The starting design was a 115-residue nanobody modelled against coenzyme PQQ synthesis protein D (PqqD) from Actinomycetes.

Target sequence: MERIEVDLHDRGNAAVLRLPPRRFPGVLIQGDSLSVLREDVELVRAALRAGDLVTAREWADHLGAELDALLGHYVAVLDRDGITLPFVRPPPPPGPTAGPAPDWAGDGG

Starting nanobody: QLQLVESGGGLVQAGGSMRLSCAASRNIVGYYVGWHRQAPGKQRELVAKIGLFSADYADSVKGRFTISRDNTKNTVYLQMNSLKVEDTAVYYCAAVDRLSGELYWGQGTQVTVSS

All structures and binding outcomes here were computed, not measured. Residues are numbered sequentially along each chain, without an antibody numbering scheme.

The nanobody sat across the target's helices. In its CDR2 loop, L52 and F53 lay against a largely hydrophobic patch that included target V36, L37 and L70, while S54 hydrogen-bonded to target E66. CDR1 reached target D32 and H62, and R98 in CDR3 formed salt bridges with target E39 and D40. Binder H36, A94, V96 and L103 gathered around W104, a tryptophan in a target loop.

The first mutant, G30->M with L52->M, underperformed the starting design in predicted binding. Binder M30 only grazed target V36, as glycine had, and M52 kept leucine's contacts with target S33, V36 and L37. The contacts did not explain the drop.

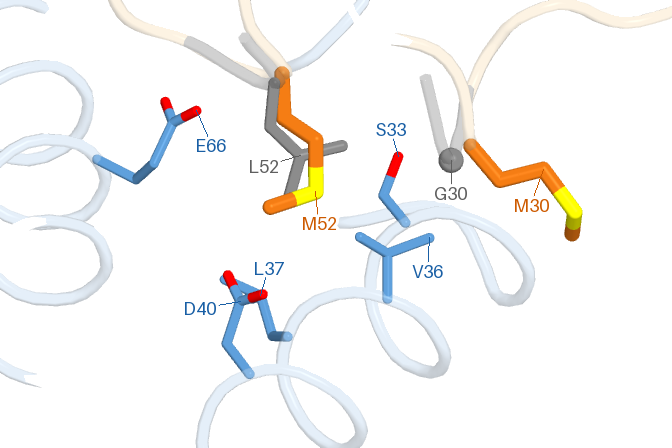
L52->M and G30->M near target S33, V36 and L37, with old side chains in gray, new ones in orange and target residues in blue. In every panel, a dashed line is a polar contact in that particular model; some don't hold up in repeat predictions, and the text doesn't count them.

The V29->T and L52->F mutant was expected to bind far less tightly than the starting design. It could not be placed reliably on the target. Binder V29 had rested on target D32 and L52 on the hydrophobic patch, where a rigid ring may have fitted poorly, though either substitution could have been responsible.

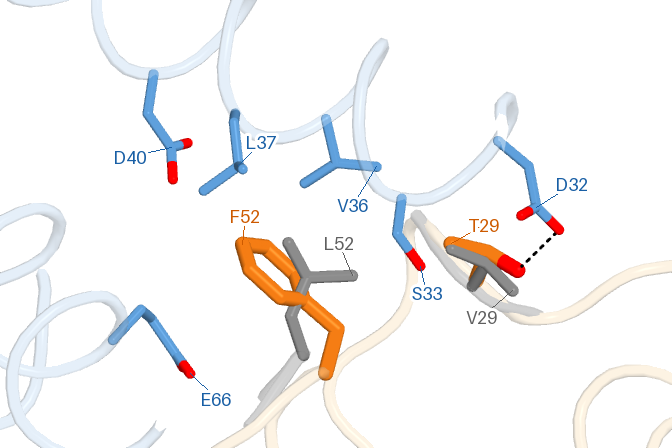
L52->F and V29->T with target D32, S33, V36 and L37.

With N27->R and F53->V, the modelled association was weaker than in the starting design. Binder R27 turned a hydrogen bond to target D32 into a salt bridge. The smaller V53 touched target A69 and L70 but gave up the ring's packing against A14, L37 and E66, which may have outweighed the new charge pair.

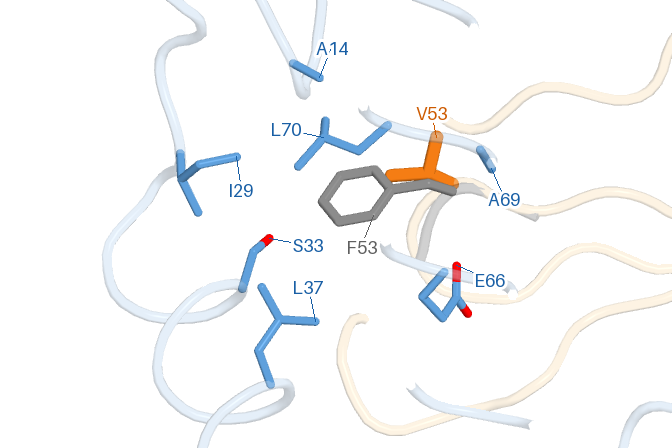
F53->V with target A14, L37, E66, A69 and L70.

Predicted binding after F53->K, A95->F and R98->Y fell far below that of the starting design, and no trustworthy arrangement emerged. This mutant put a charge where binder F53 had met target leucines, added bulk near target W104, and removed the charge that had paired with target E39 and D40. Any of these could have hurt.

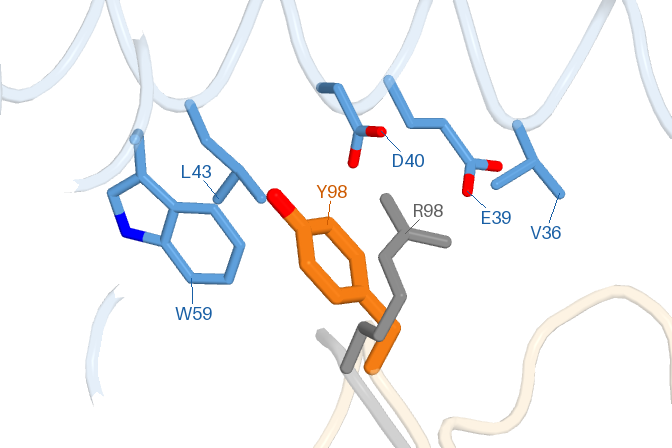
R98->Y, laid onto the earlier design's pose, with target E39, D40 and W59.

For G30->H, D56->F and R98->K, the computed verdict was stabilizing for binding. Binder D56 had hardly reached target A98, whereas F56 packed against it. Binder K98 lost arginine's salt bridge to target E39 but kept the one to D40, lay against W59 and hydrogen-bonded to H62. Lysine's hydrocarbon stem and charged tip plausibly suited this mix of rings and acids. Binder H30 made only glancing contact. All three substitutions were carried forward in the best design so far.

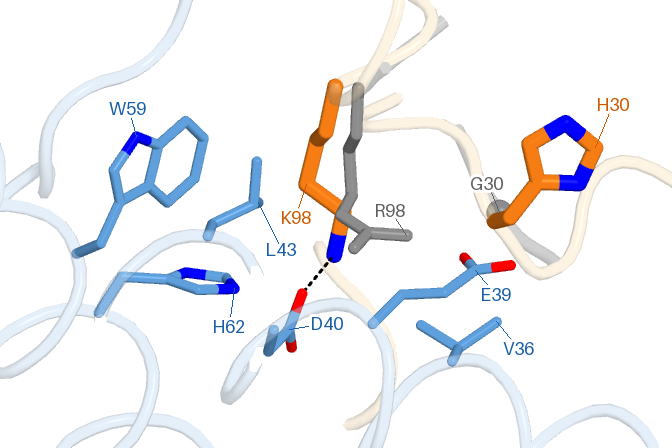
R98->K and G30->H with target E39, D40, W59 and H62.

The S54->L and L99->F mutant was predicted to underperform the best design so far. Binder L54 added contact with target A69, and F99 touched target E39 as well as L43. But leucine could not supply serine's side-chain hydrogen bond to target E66, and binder N27 lost its bond to target D32. The extra packing apparently did not compensate.

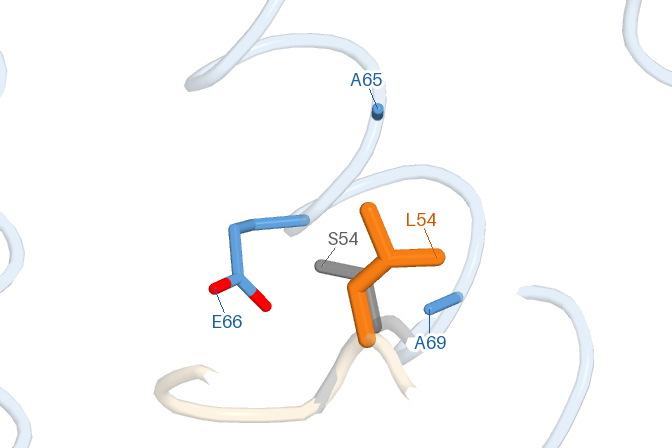
S54->L with target A65, E66 and A69.

A mutant carrying L52->T, F53->E and S54->G was expected to bind much less tightly than the best design so far. The model found no convincing placement. Two hydrophobic side chains and the serine that bonded to target E66 had gone at once, and the new glutamate may have been repelled by that acid.

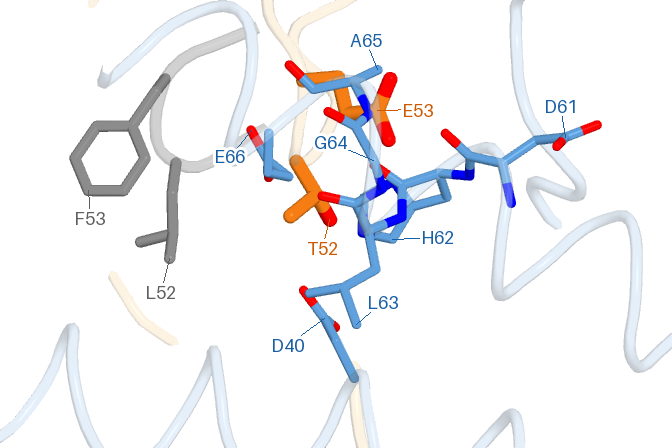
F53->E and L52->T, laid onto the earlier design's pose, with target H62, A65 and E66.

In the Y32->F and L99->R mutant, predicted binding was stronger than in the best design so far. Without its hydroxyl, binder residue 32 no longer hydrogen-bonded to target H62, but the ring stayed against H62 and W104 and traded A101 for W59. Binder R99 exchanged leucine's contact with target L43 for a salt bridge to E39. Either aromatic packing or charge pairing could have helped, and both substitutions were kept.

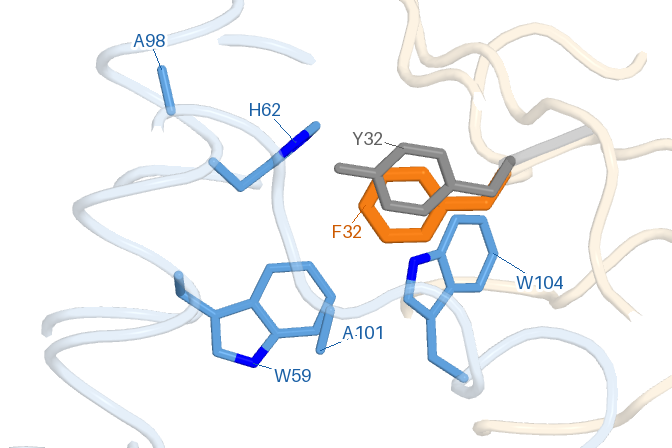
Y32->F with target W59, H62, A101 and W104.

After G51->S and S100->G, modelled binding improved over the best design so far. Binder S51 hydrogen-bonded to target E66, which glycine had only brushed, and binder K98 gained a salt bridge to the same glutamate. A carboxylate can accept several hydrogen bonds, so another small donor made chemical sense. Binder position 100 had no lasting contact before or after, though glycine might have let the loop adjust. Both substitutions were carried forward.

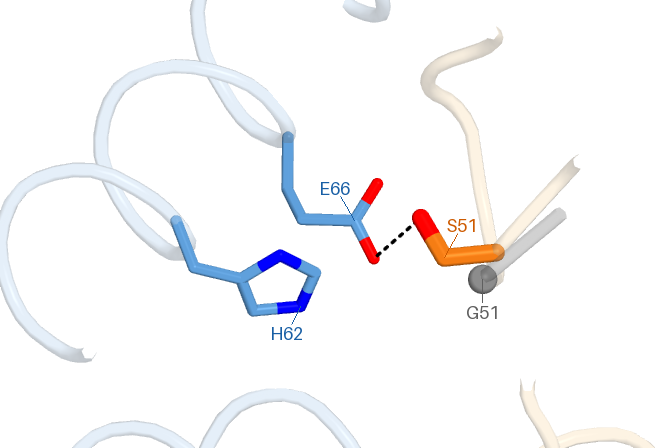
G51->S with target H62 and E66.

The combination of S51->Q, V96->M and L103->N was computed to destabilize binding relative to the best design so far. The longer binder Q51 bonded to target H62 instead of E66, and binder K98 lost its hold on both. Binder M96 kept valine's contacts, while the polar N103 almost let go of target W104. Either disturbed region could have accounted for the decline.

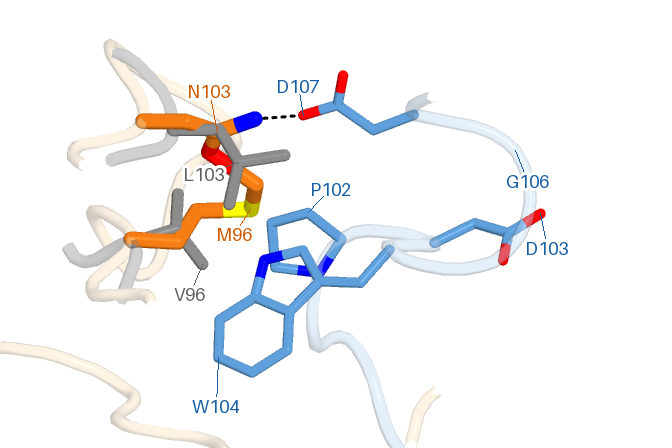
V96->M and L103->N with target P102 and W104.

The V33->M and K49->M mutant trailed the best design so far in predicted binding. Binder position 33 still only skimmed target W104. Binder M49 packed against target P102 and W104 but could not replace lysine's hydrogen bond to the backbone of A98, and binder F56 slipped off target T97. That bond may have helped to position the target loop.

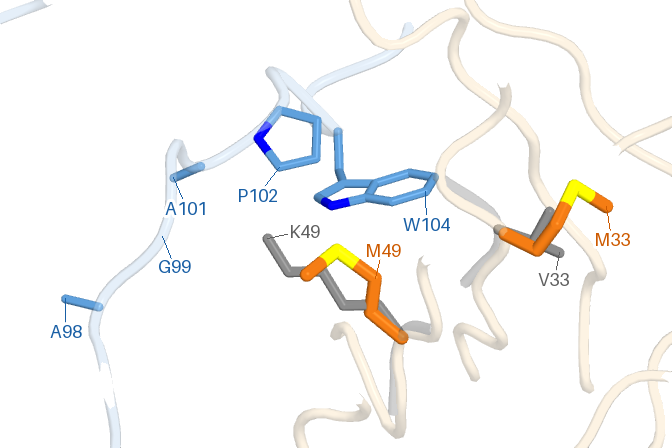
K49->M and V33->M with target A98, P102 and W104.

With F53->Y and V96->S, the nanobody was expected to bind about as well as the best design so far. Binder Y53 reproduced phenylalanine's packing against target L37 and L70, suggesting that either ring would serve. Binder S96 kept target P102 but lost W104. Neither substitution was adopted.

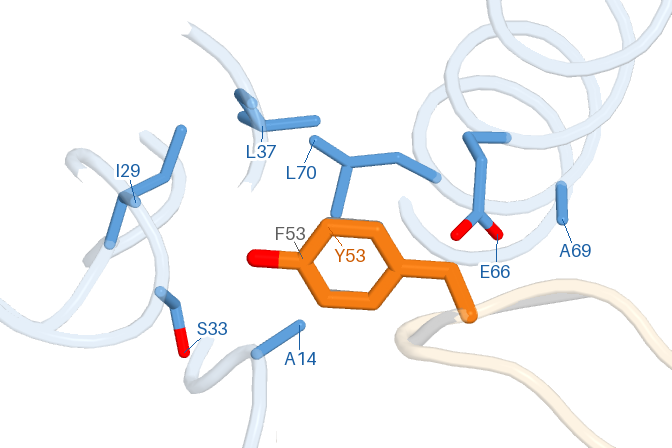
F53->Y with target L37, E66 and L70.

In the S51->F, L52->T and F56->Y mutant, the modelled interaction was far weaker than in the best design so far. Binder F51 leaned on target H62 and forfeited serine's bond to E66. Binder T52 made a new hydrogen bond to target E66 but no longer covered V36 and L37, probably a poor trade. Binder Y56 preserved the packing against target T97 and A98, making it the least likely culprit.

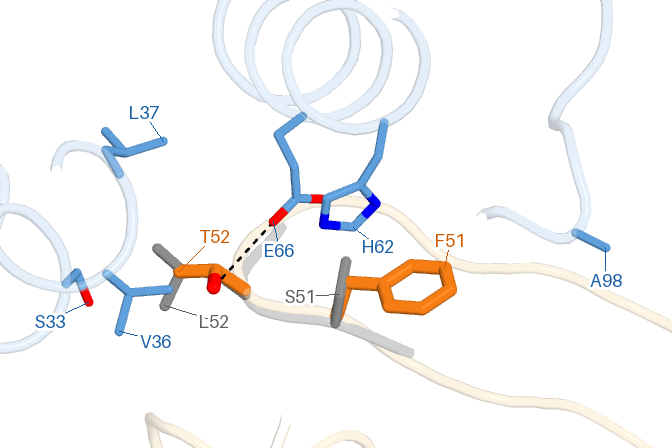
L52->T and S51->F with target V36, L37, H62 and E66.

Predicted binding after F56->D and K98->R, which restored two starting residues, was reduced from the best design so far. Binder D56 lost the ring's contacts with target T97 and A98. Binder R98 held target D40 and W59 and touched V36, but missed H62 and E66. Since binder H30 stayed in place, this suggested that the F56 and K98 pair mattered, without separating the two.

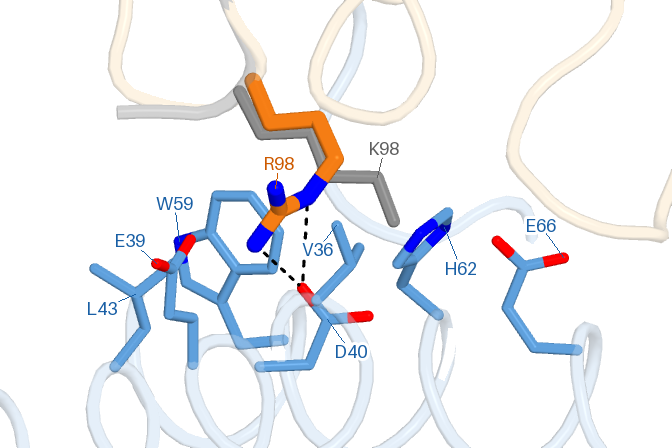
K98->R with target V36, D40, W59, H62 and E66.

For D97->S and R99->S, the computed verdict was roughly neutral, and the best design so far stayed unchanged. Binder position 97 had no persistent contact either way, and S99 dropped arginine's contact with target E39. Binder K98 lost target H62 and E66 while gaining L43, so those particular lysine interactions seemed replaceable.

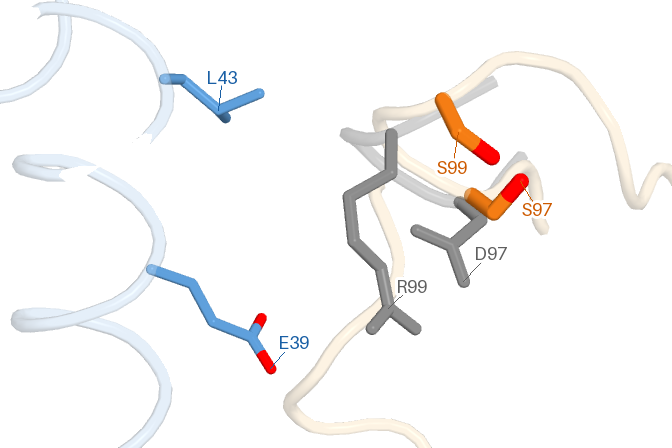
R99->S and D97->S with target E39 and L43.

The V33->M and K98->S mutant was predicted to underperform the best design so far by a wide margin, and its position on the target was uncertain. Serine had neither the charge nor the reach with which binder K98 had engaged target D40 and W59. V33->M had appeared earlier with a milder decline, which pointed toward the lysine without proving it responsible.

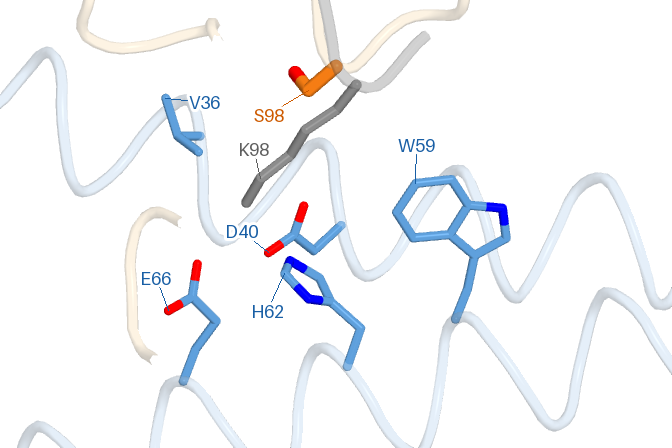
K98->S, laid onto the earlier design's pose, with target D40, W59, H62 and E66.

The F32->V and L52->Y mutant was expected to bind far less tightly than the best design so far. Binder F32 had spanned target W59, H62, P100, P102 and W104, whereas valine reached only W104. Binder Y52 gained hydrogen bonds to target D32 and S33 but lost L37, and binder N27 and S51 lost their own hydrogen bonds. The new polar contacts apparently could not offset these losses.

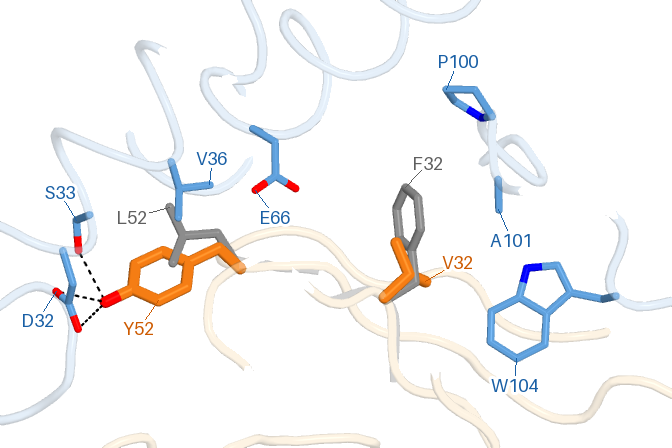
L52->Y and F32->V with target D32, S33, V36, P100 and W104.

With F53->H and S54->Y, computed binding was weaker than in the best design so far. The smaller, more polar binder H53 retained target L70 but lost L37. Binder Y54 reached target P96 at the expense of serine's side-chain bond to E66. Both losses echoed earlier mutants at these positions.

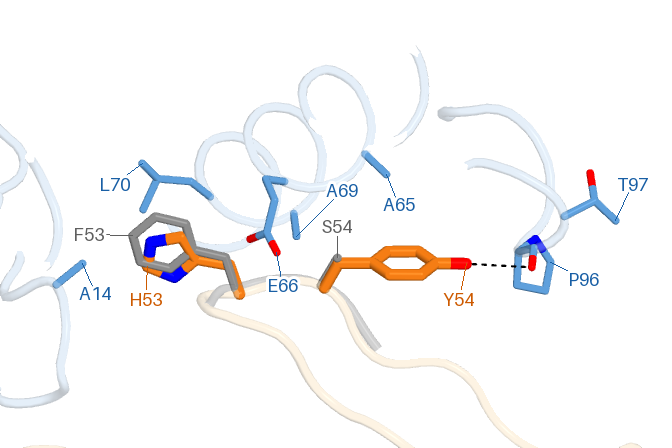
S54->Y and F53->H with target A65, E66, L70 and P96.

After F32->R and S54->Y, predicted binding dropped sharply from the best design so far. Binder R32 kept only target W104. Binder Y54 hydrogen-bonded to the backbone of target T97 instead of to E66, and binder N27, K49 and F56 each lost a contact. The drop was steeper than in the other S54->Y mutant, suggesting that the ring at position 32 was hard to replace.

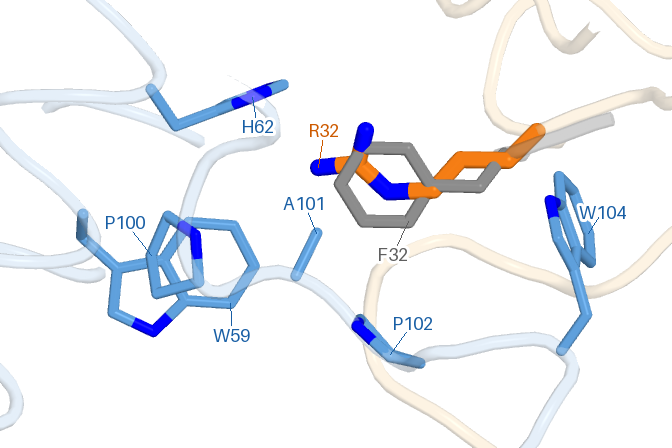
F32->R with target W59, H62, P100, P102 and W104.

The best design overall carried G30->H, Y32->F, G51->S, D56->F, R98->K, L99->R and S100->G. Its predicted binding was far better than that of the starting design, and its interface was modelled with confidence.

Final nanobody: QLQLVESGGGLVQAGGSMRLSCAASRNIVHYFVGWHRQAPGKQRELVAKISLFSAFYADSVKGRFTISRDNTKNTVYLQMNSLKVEDTAVYYCAAVDKRGGELYWGQGTQVTVSS

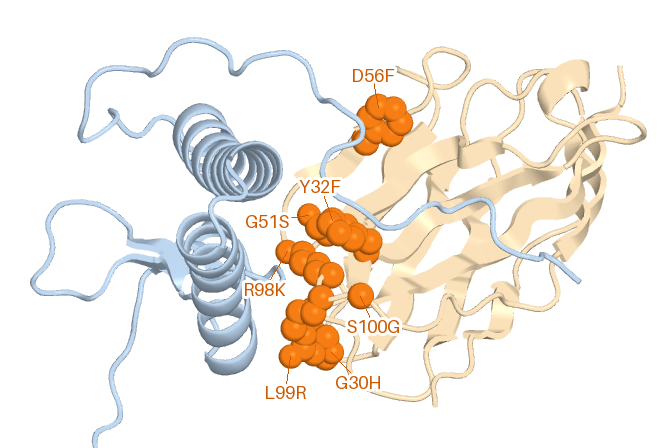
The final complex, with the target in pale blue, the binder in pale orange and side chains that differ from the start as orange spheres.

Against this target, the predictions favored a binder that held both the helices and the loop around target W104. On the helices, that meant leucine at binder position 52 and phenylalanine, or perhaps tyrosine, at 53 to cover target V36, L37 and L70. Small hydrogen-bond donors at binder 51 and 54 suited target E66, and lysine at binder 98 suited target D40 and W59. Phenylalanine at binder 32 bridged helix and loop, while binder K49, F56 and L103 offered the loop a hydrogen bond and hydrophobic surfaces. Binder positions 96, 97 and 99 appeared to tolerate serine.

Because the substitutions came in groups, these preferences are inferences. The predictions argued against replacing binder L52, removing the ring at 32, putting small or charged residues at 53, adding bulk at 51 or 54, and giving up the positive charge at 98.